# Minibinder substitutions against a Mesorhizobium DUF3768 protein

The target was the DUF3768 domain-containing protein from Mesorhizobium.

Target sequence: MTCLTERVGRQSAADRTARIRTLNDQLRQTGTGGRMVMTAGVAALPAQELGAILLAIANFDAFDEDNDPWGQHDCALLHVGDRQLFFKIDYYDRALLNLSPDASDPAVTIRVMTVMLPEEY

Starting binder: PPPDITPEERELAEEILDLIEEKMELHKDDPQAQKDFRALARLAMRIAMLQALAGLYAYVKSQV

Predicted starting complex, target first:
Amino acid sequence: MTCLTERVGRQSAADRTARIRTLNDQLRQTGTGGRMVMTAGVAALPAQELGAILLAIANFDAFDEDNDPWGQHDCALLHVGDRQLFFKIDYYDRALLNLSPDASDPAVTIRVMTVMLPEEY
Amino acid sequence: PPPDITPEERELAEEILDLIEEKMELHKDDPQAQKDFRALARLAMRIAMLQALAGLYAYVKSQV
């Protein structure tokens, strides 16, 4: 039984971008496939507001060419009530020493989403 | 069970899921609330951070 992708060889850059976007969306929407951390400023917010922020981030879908030119869904600025929030997904190697060698491959990547206030960026 | 979930985090997540069930019944005629509560349940099942879970609990509890 032969895998078709092995016969074609290396997948295209567009296919890699789509895999990265899917993994990032899964982490943002469901907490799956990575770690979520928050800055001191976000951690200091009232608990009810923090819950609303997490829901708003999970529901966020306003990516466009201006705020997400690479199509990876790896960061965005959003409003939750009167407050602006920023999230960013970073990719580390499994030793947490360097950047991931391949952000599209969960086997070699630790994916970390950080939720922060814009002034903490 | 996820290896990075502490017993305290697991217990709080279970309380959140029970509360979500109650809130979904109270809001059964509100499709947006149903969608939001399902998203909150998915987060509660996977977040391994006590403070984030406490935030989810407070938010769900506030939904009258």
């Amino acid at each position: 039984m032969t895998c078709l992708t092995e016969r074609v060889g290396r997948q295209s850059a567009a296919d890699r971008t789509a895999r990265i976007r899917t993994l990032n969306d899964q982490l943002r929407q469901t907490g799956t496939g990575g770690r979520m951390v928050m800055t001191a400023g976000v951690a200091a917010l009232p608990a009810q507001e923090l819950g609303a922020i997490l829901l708003a981030i999970a529901n966020f879908d306003a990516f466009d060419e201006d705020n997400d030119p690479w199509g990876q869904h790896d960061c965005a600025l959003l409003h939750v009530g009167d407050r602006q929030l920023f999230f960013k997904i970073d990719y580390y190697d499994r030793a947490l020493l360097n950047l991931s060698p391949d952000a599209s491959d969960p086997a070699v990547t630790i994916r970390v989403m950080t939720v922060m206030l814009p002034e903490e960026y | 069970p996820p290896p990075d979930i502490t017993p305290e985090e697991r217990e709080l997540a279970e309380e959140i899921l029970d509360l979500i069930e109650e809130k979904m019944e109270l809001h059964k005629d509100d499709p947006q609330a149903q969608k939001d509560f399902r998203a909150l349940a998915r987060l509660a099942m996977r977040i391994a951070m006590l403070q984030a879970l406490a935030g989810l609990y407070a938010y769900v509890k506030s939904q009258v």

All structures and effects were computed rather than measured, with each outcome resting on a prediction model's score for the interface.

## L43E and A58I

The design with L43E and A58I was predicted to bind far worse than the starting binder, which remained the baseline. Leu43, in binder helix 2, had rested against target Thr30 and Leu54, and Ala58, in binder helix 3, against target Ala47 and Gln48. The variant could not be placed reliably. A charge beside nonpolar target Leu54 or extra bulk at binder position 58 could each have been responsible.

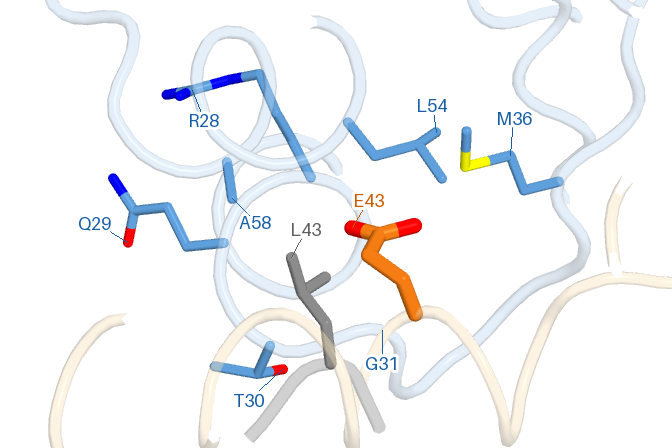
Binder L43E, with the old side chain in gray and the new in orange, among target Arg28, Gln29, Thr30, Gly31, Met36, Leu54 and Ala58 in blue. Here and below, any dashes link polar atoms that lie close in one sampled model; the description keeps to bonds found in a majority of the models.

## R46N and G55H

Predicted affinity fell sharply with R46N and G55H. Binder Arg46, in helix 2, had touched target Thr30 and Gly31 and hydrogen-bonded to Thr32, while binder Gly55, in helix 3, had grazed target Ala47, Gln48, Leu50 and Gly51. No dependable complex emerged. Glycine lets helices approach closely, so histidine may not have fitted, although its effect was not isolated.

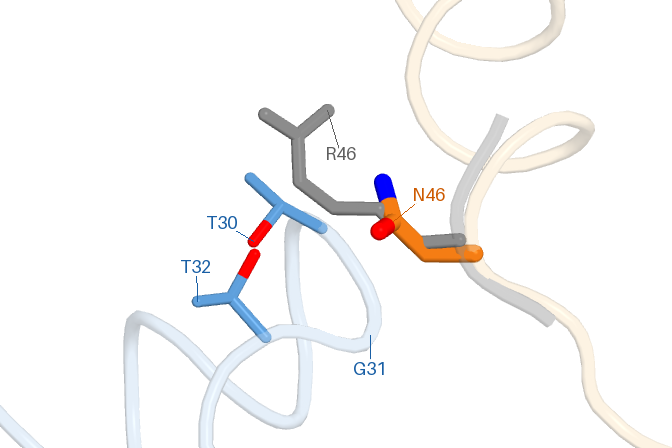
Binder R46N, overlaid on the baseline pose, near target Thr30, Gly31 and Thr32.

## R42T

R42T left predicted affinity about level and was not kept. Threonine preserved the contact between binder helix 2 and target Thr30, suggesting that arginine's length and charge were unnecessary there. Binder Met49 lost its contacts with target Val37 and Met38 at no evident cost.

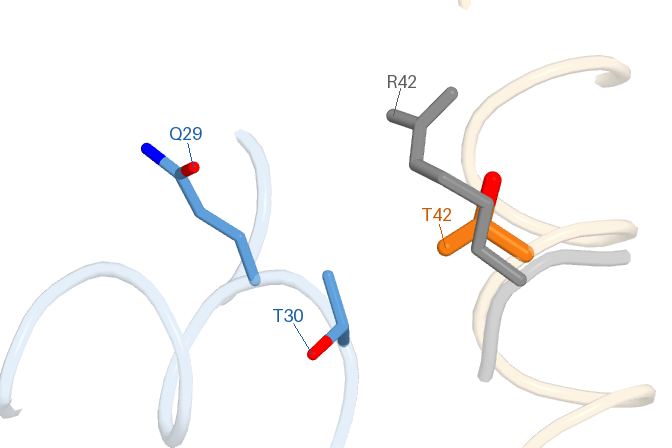
Binder R42T beside target Gln29 and Thr30.

## L43F and L56R

Together, L43F and L56R underperformed heavily in silico. Both binder leucines had met target Leu54, from helices 2 and 3 respectively, and the variant's placement was uncertain. This nonpolar patch may have been unable to accommodate a rigid ring, a charge, or both.

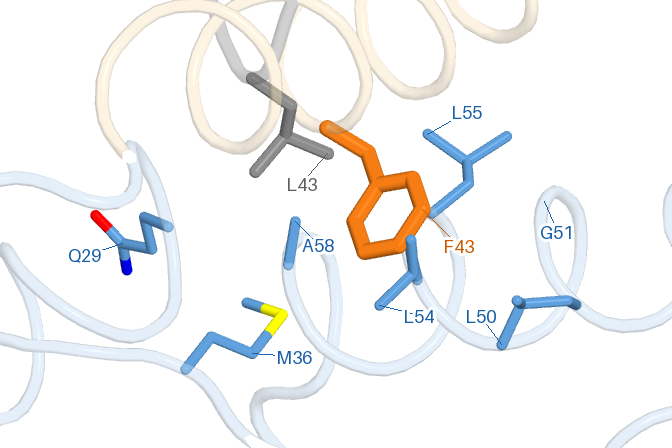
Binder L43F, overlaid on the baseline pose, with nearby target residues including Gln29, Met36, Leu54 and Leu55.

## R46T and G55I

The design combining R46T and G55I was far inferior by the score. It gave no trustworthy pose to compare with binder Arg46's contacts along target Thr30 to Thr32. As with histidine, a large side chain replacing binder Gly55 plausibly held helix 3 away from the target, though binder position 46 again changed too.

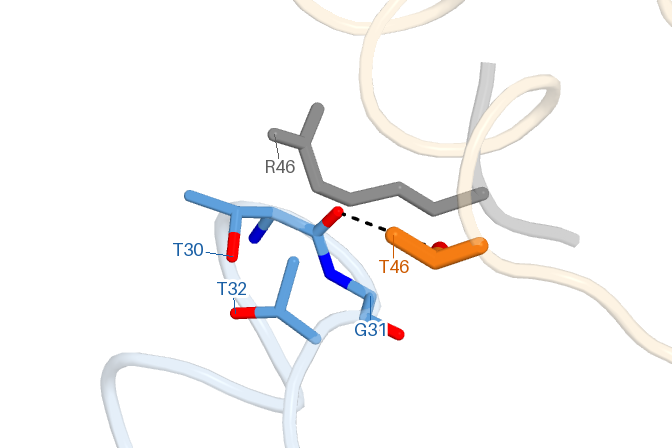
Binder R46T beside target Thr30, Gly31 and Thr32.

## A39T and I47T

Predicted affinity rose with A39T and I47T, and both entered the baseline. In binder helix 2, Ala39 had only skimmed target Leu55 and Asn59, whereas the larger Thr39 settled against Leu55. In the binder loop, Thr47 gave up isoleucine's contact with target Met36, which binder Met49 picked up. The gain could have come from fuller helix packing or from the change in the loop.

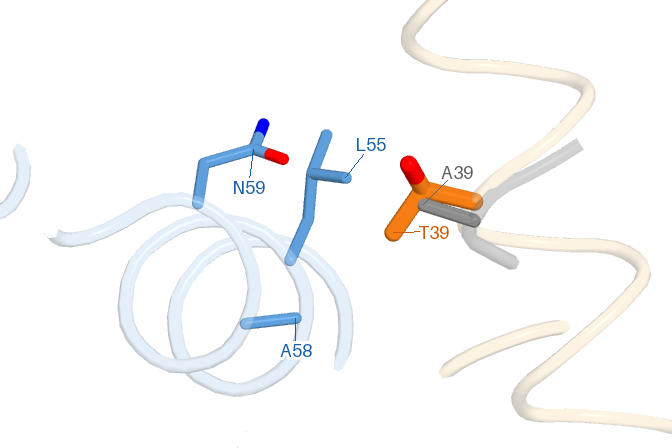
Binder A39T near target Leu55, Ala58 and Asn59.

## M49Q and L56S

With M49Q and L56S, the binder was predicted to bind much more weakly than the new baseline. Binder Met49 had covered target Met36 and Met38, and binder Leu56 had met target Leu54. The model found no convincing arrangement, perhaps because polar side chains were poor partners for these hydrophobic residues.

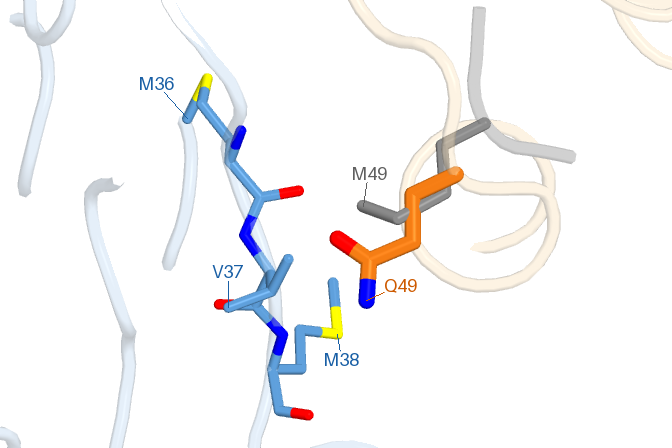
Binder M49Q beside target Met36, Val37 and Met38.

## A52Y and L56F

A52Y with L56F underperformed the baseline by a wide margin in silico. Binder Ala52, in helix 3, had scarcely reached target Met36, Leu50 and Leu54. Tyrosine engaged target Met36, Val37, Met38 and Leu54 and hydrogen-bonded to the Val37 backbone. Binder Phe56 still met target Leu54, while binder Met49 lost target Met36. These contacts did not explain the drop, though two aromatic rings may have crowded the site.

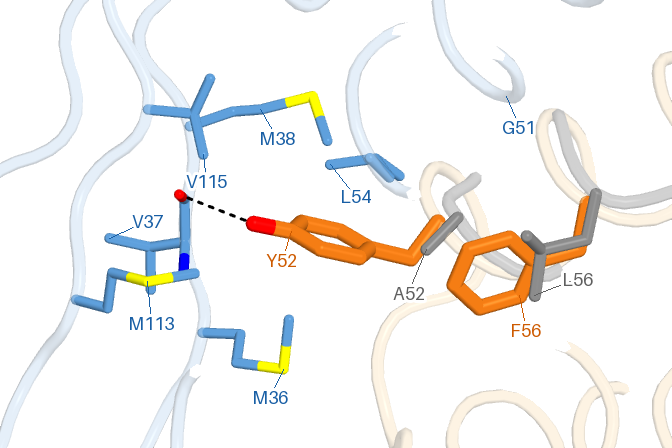
Binder A52Y and L56F with target residues including Met36, Val37, Met38 and Leu54.

## A58E and S62L

Predicted affinity fell steeply after A58E and S62L, both in binder helix 3. Binder Glu58 retained alanine's contacts with target Ala47 and Gln48. Binder Leu62 still touched target Gln48 but could not make serine's hydrogen bond to it. Either that loss or the larger, charged glutamate may have mattered.

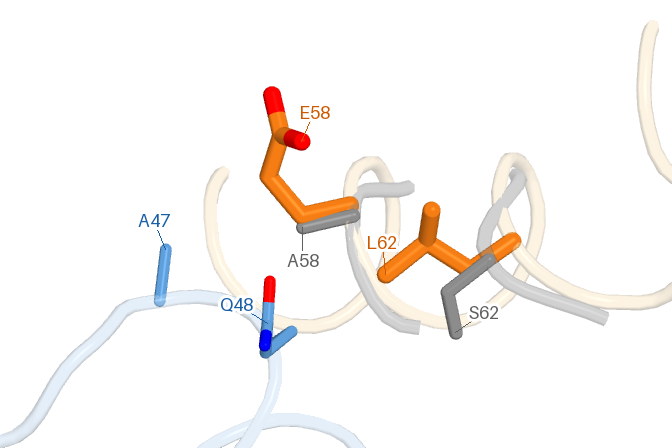
Binder A58E and S62L beside target Ala47 and Gln48.

## R46M and Y59G

The design carrying R46M and Y59G was predicted to bind far worse. In the baseline, binder Arg46 touched target Thr30 and Thr32, and binder Tyr59, in helix 3, lay across target Gly51, Ala52 and Leu55. The variant had no reliable pose. Glycine removed a broad packing surface and tends to destabilize helices, making Y59G a plausible but unproven cause.

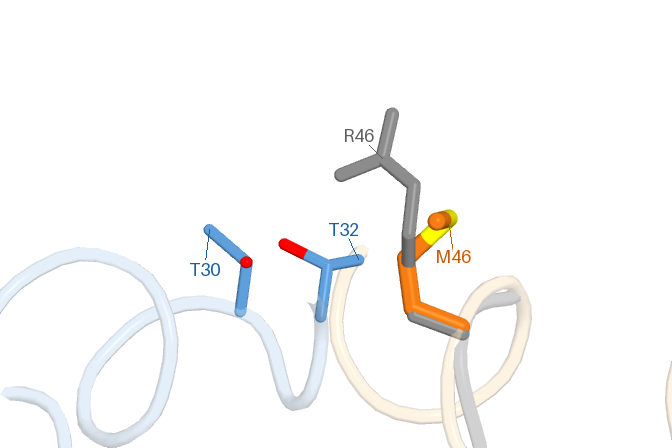
Binder R46M, overlaid on the baseline pose, near target Thr30 and Thr32.

## A58V

A58V alone was far inferior by the score. Binder Val58 still met target Ala47 and Gln48, but packing was lost between binder Gln51 and target Met38, and between binder Ser62 and target Gln48. Even a modest branched side chain seemed to disturb how helix 3 sat.

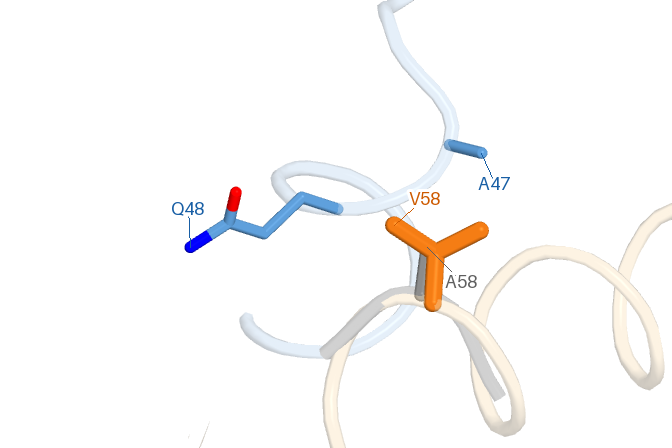
Binder A58V beside target Ala47 and Gln48.

## Y59R

Y59R caused a large fall in predicted affinity. Without the binder's ring over target Gly51, Ala52 and Leu55, the model could not settle on a complex. Those small and nonpolar residues probably suited a flat aromatic face better than a flexible, charged chain.

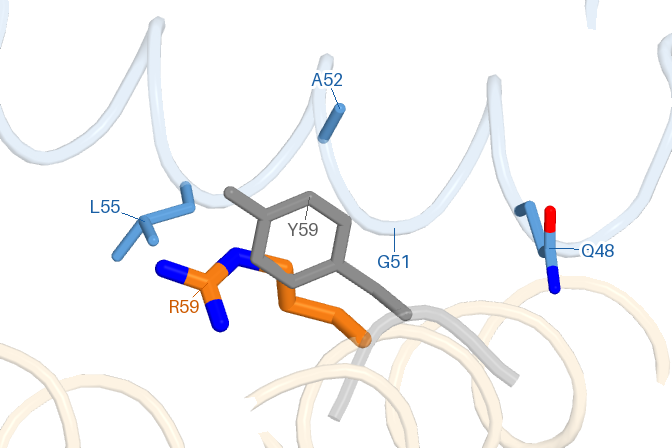
Binder Y59R near target Gln48, Gly51, Ala52 and Leu55.

## D36S and L43F

Pairing D36S with L43F gave a design that badly underperformed in silico. Binder Asp36, in helix 2, had touched target Leu55 and hydrogen-bonded to Asn59, while binder Leu43 met target Thr30 and Ala58 in this baseline. As in the earlier L43F design, the placement was doubtful, but neither design separated phenylalanine's effect from that of its partner.

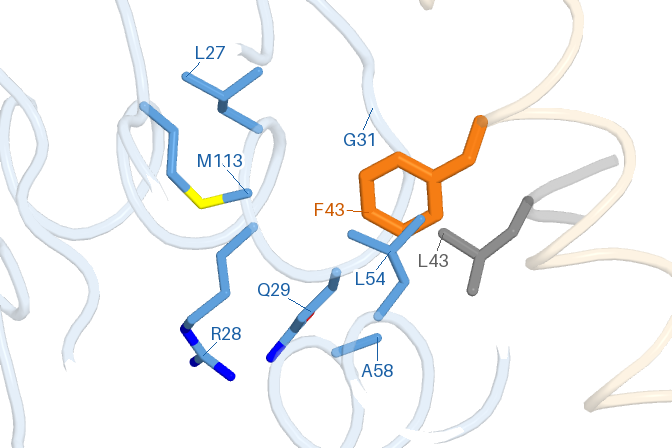
Binder L43F with target residues including Arg28, Gln29, Leu54 and Ala58.

## D36G

On its own, D36G was predicted to make binding much weaker. It removed the binder side chain that had engaged target Leu55 and Asn59, and no credible pose remained. Both the missing interactions and added flexibility in helix 2 could have contributed.

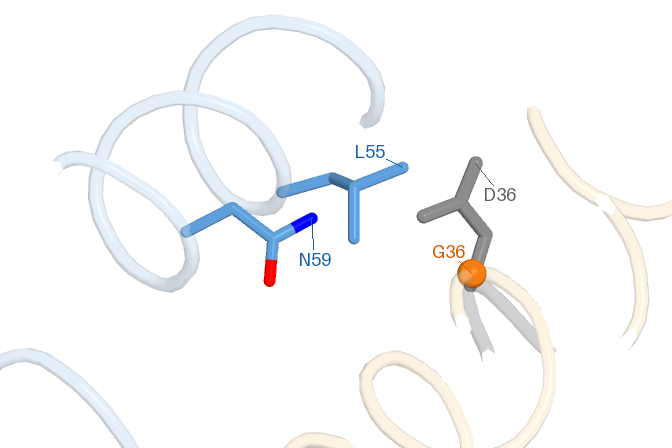
Binder D36G near target Leu55 and Asn59.

## D36S and T39I

The design with D36S and T39I was inferior by the score. Binder Ser36 and Ile39 both stayed against target Leu55, but the hydrogen bond to target Asn59 disappeared, as did binder Met49's contact with target Met36. Alongside D36G, this suggested that aspartate's hydrogen bond was useful, although isoleucine may have carried its own cost.

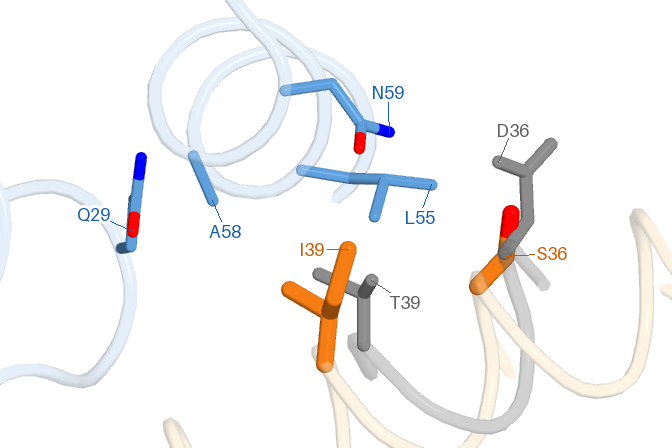
Binder T39I and D36S with target Gln29, Leu55, Ala58 and Asn59.

## R42Q

R42Q performed about as well as the baseline in silico and was not carried forward. Glutamine leaned on target Thr30 as arginine and threonine had, again suggesting that binder position 42 needed no charge.

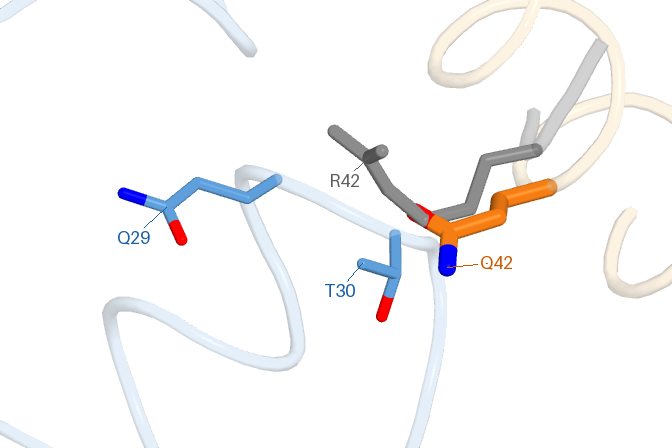
Binder R42Q beside target Gln29 and Thr30.

## L40M and Y59V

Predicted affinity fell markedly with L40M and Y59V. Binder Met40, in helix 2, kept leucine's contact with target Leu55. Binder Val59 touched target Gln48 and Gly51 but no longer reached target Ala52 or Leu55. Binder Gln51 also lost its packing and hydrogen bond with target Ala43, and binder Leu56 parted from target Leu54. With the losses all along helix 3, the shorter valine was the likelier cause.

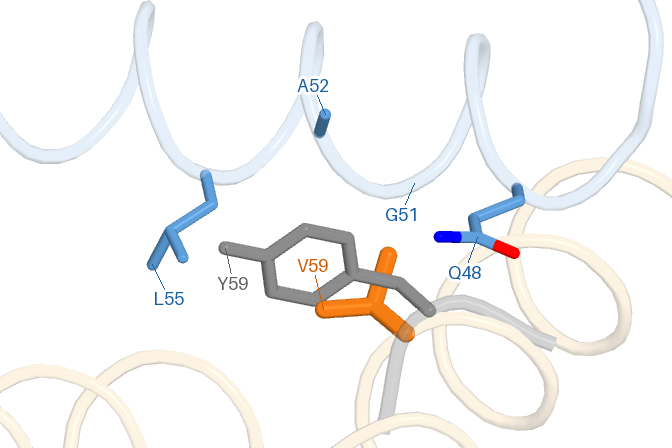
Binder Y59V near target Gln48, Gly51, Ala52 and Leu55.

## A52M and L56I

A52M with L56I was predicted to bind more tightly, and the design became the baseline. Where alanine had made only glancing contact, binder Met52 reached target Met36, Val37, Met38 and Leu54. Binder Ile56 maintained the contact with target Leu54, and target Met36 gained binder Leu43 as a partner while losing binder Met49. Tyrosine had reached the same residues as methionine, so a flexible nonpolar chain may have fitted them better, but the two designs also differed at binder position 56.

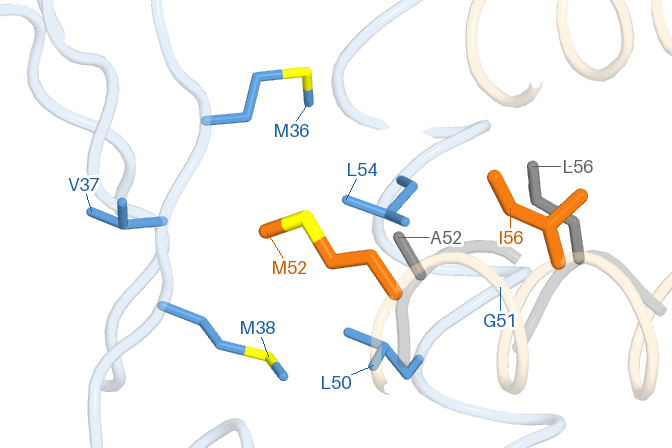
Binder A52M and L56I with target Met36, Val37, Met38, Leu50, Gly51 and Leu54.

## R46G

R46G outperformed the baseline in silico and was kept. By this stage binder Arg46 packed only against target Gly31, and glycine merely brushed target Thr30, Gly31 and Thr32. Binder Leu43 exchanged its contact with target Met36 for one with Gln29. Removing a long side chain may have let the end of helix 2 settle more comfortably. The result also suggested that earlier losses involving binder position 46 owed more to the accompanying substitutions.

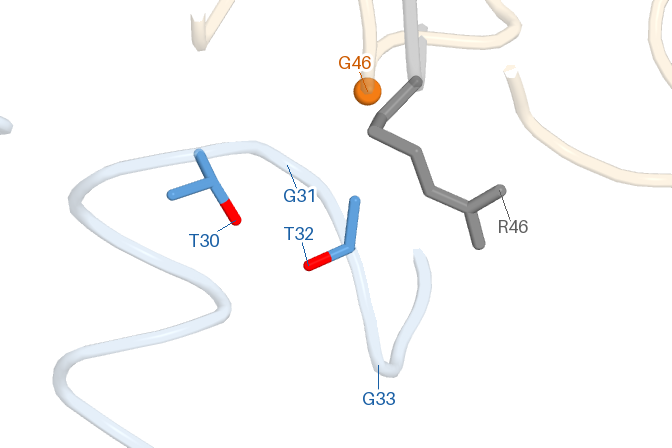
Binder R46G beside target Thr30, Gly31, Thr32 and Gly33.

## A39T, R46G, I47T, A52M and L56I together

The best design carried these five substitutions and was predicted to bind far better than the start, with a confidently modelled interface.

Final binder: PPPDITPEERELAEEILDLIEEKMELHKDDPQAQKDFRTLARLAMGTAMLQMLAGIYAYVKSQV

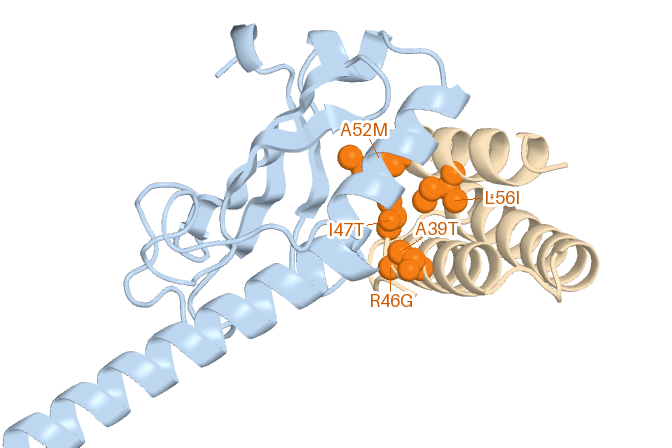
The final complex, with the target in pale blue, the binder in pale orange and side chains that differ from the start as orange spheres.

The predictions favored nonpolar packing over target Leu54 and Leu55 and the strand from Met36 to Met38. Binder Thr39 and Leu40 covered target Leu55, binder Leu43, Met52 and Ile56 met target Leu54, and binder Met49 and Met52 reached the strand. Designs with aromatic, charged or polar replacements among binder positions 43, 49, 52 and 56 fared poorly, although all involved paired substitutions.

Along binder helix 3, the predictions favored small residues at Gly55 and Ala58 and a broad ring at Tyr59. They also favored designs that kept the hydrogen bonds from binder Asp36 to target Asn59, binder Gln51 to the target Ala43 backbone, and binder Ser62 to target Gln48. Binder position 42 tolerated neutral polar residues, and position 46 did better with glycine than with arginine. The changes to avoid, by these predictions, were added bulk at binder positions 55 and 58, loss of binder Tyr59 or Asp36, and charge against the target's hydrophobic surface.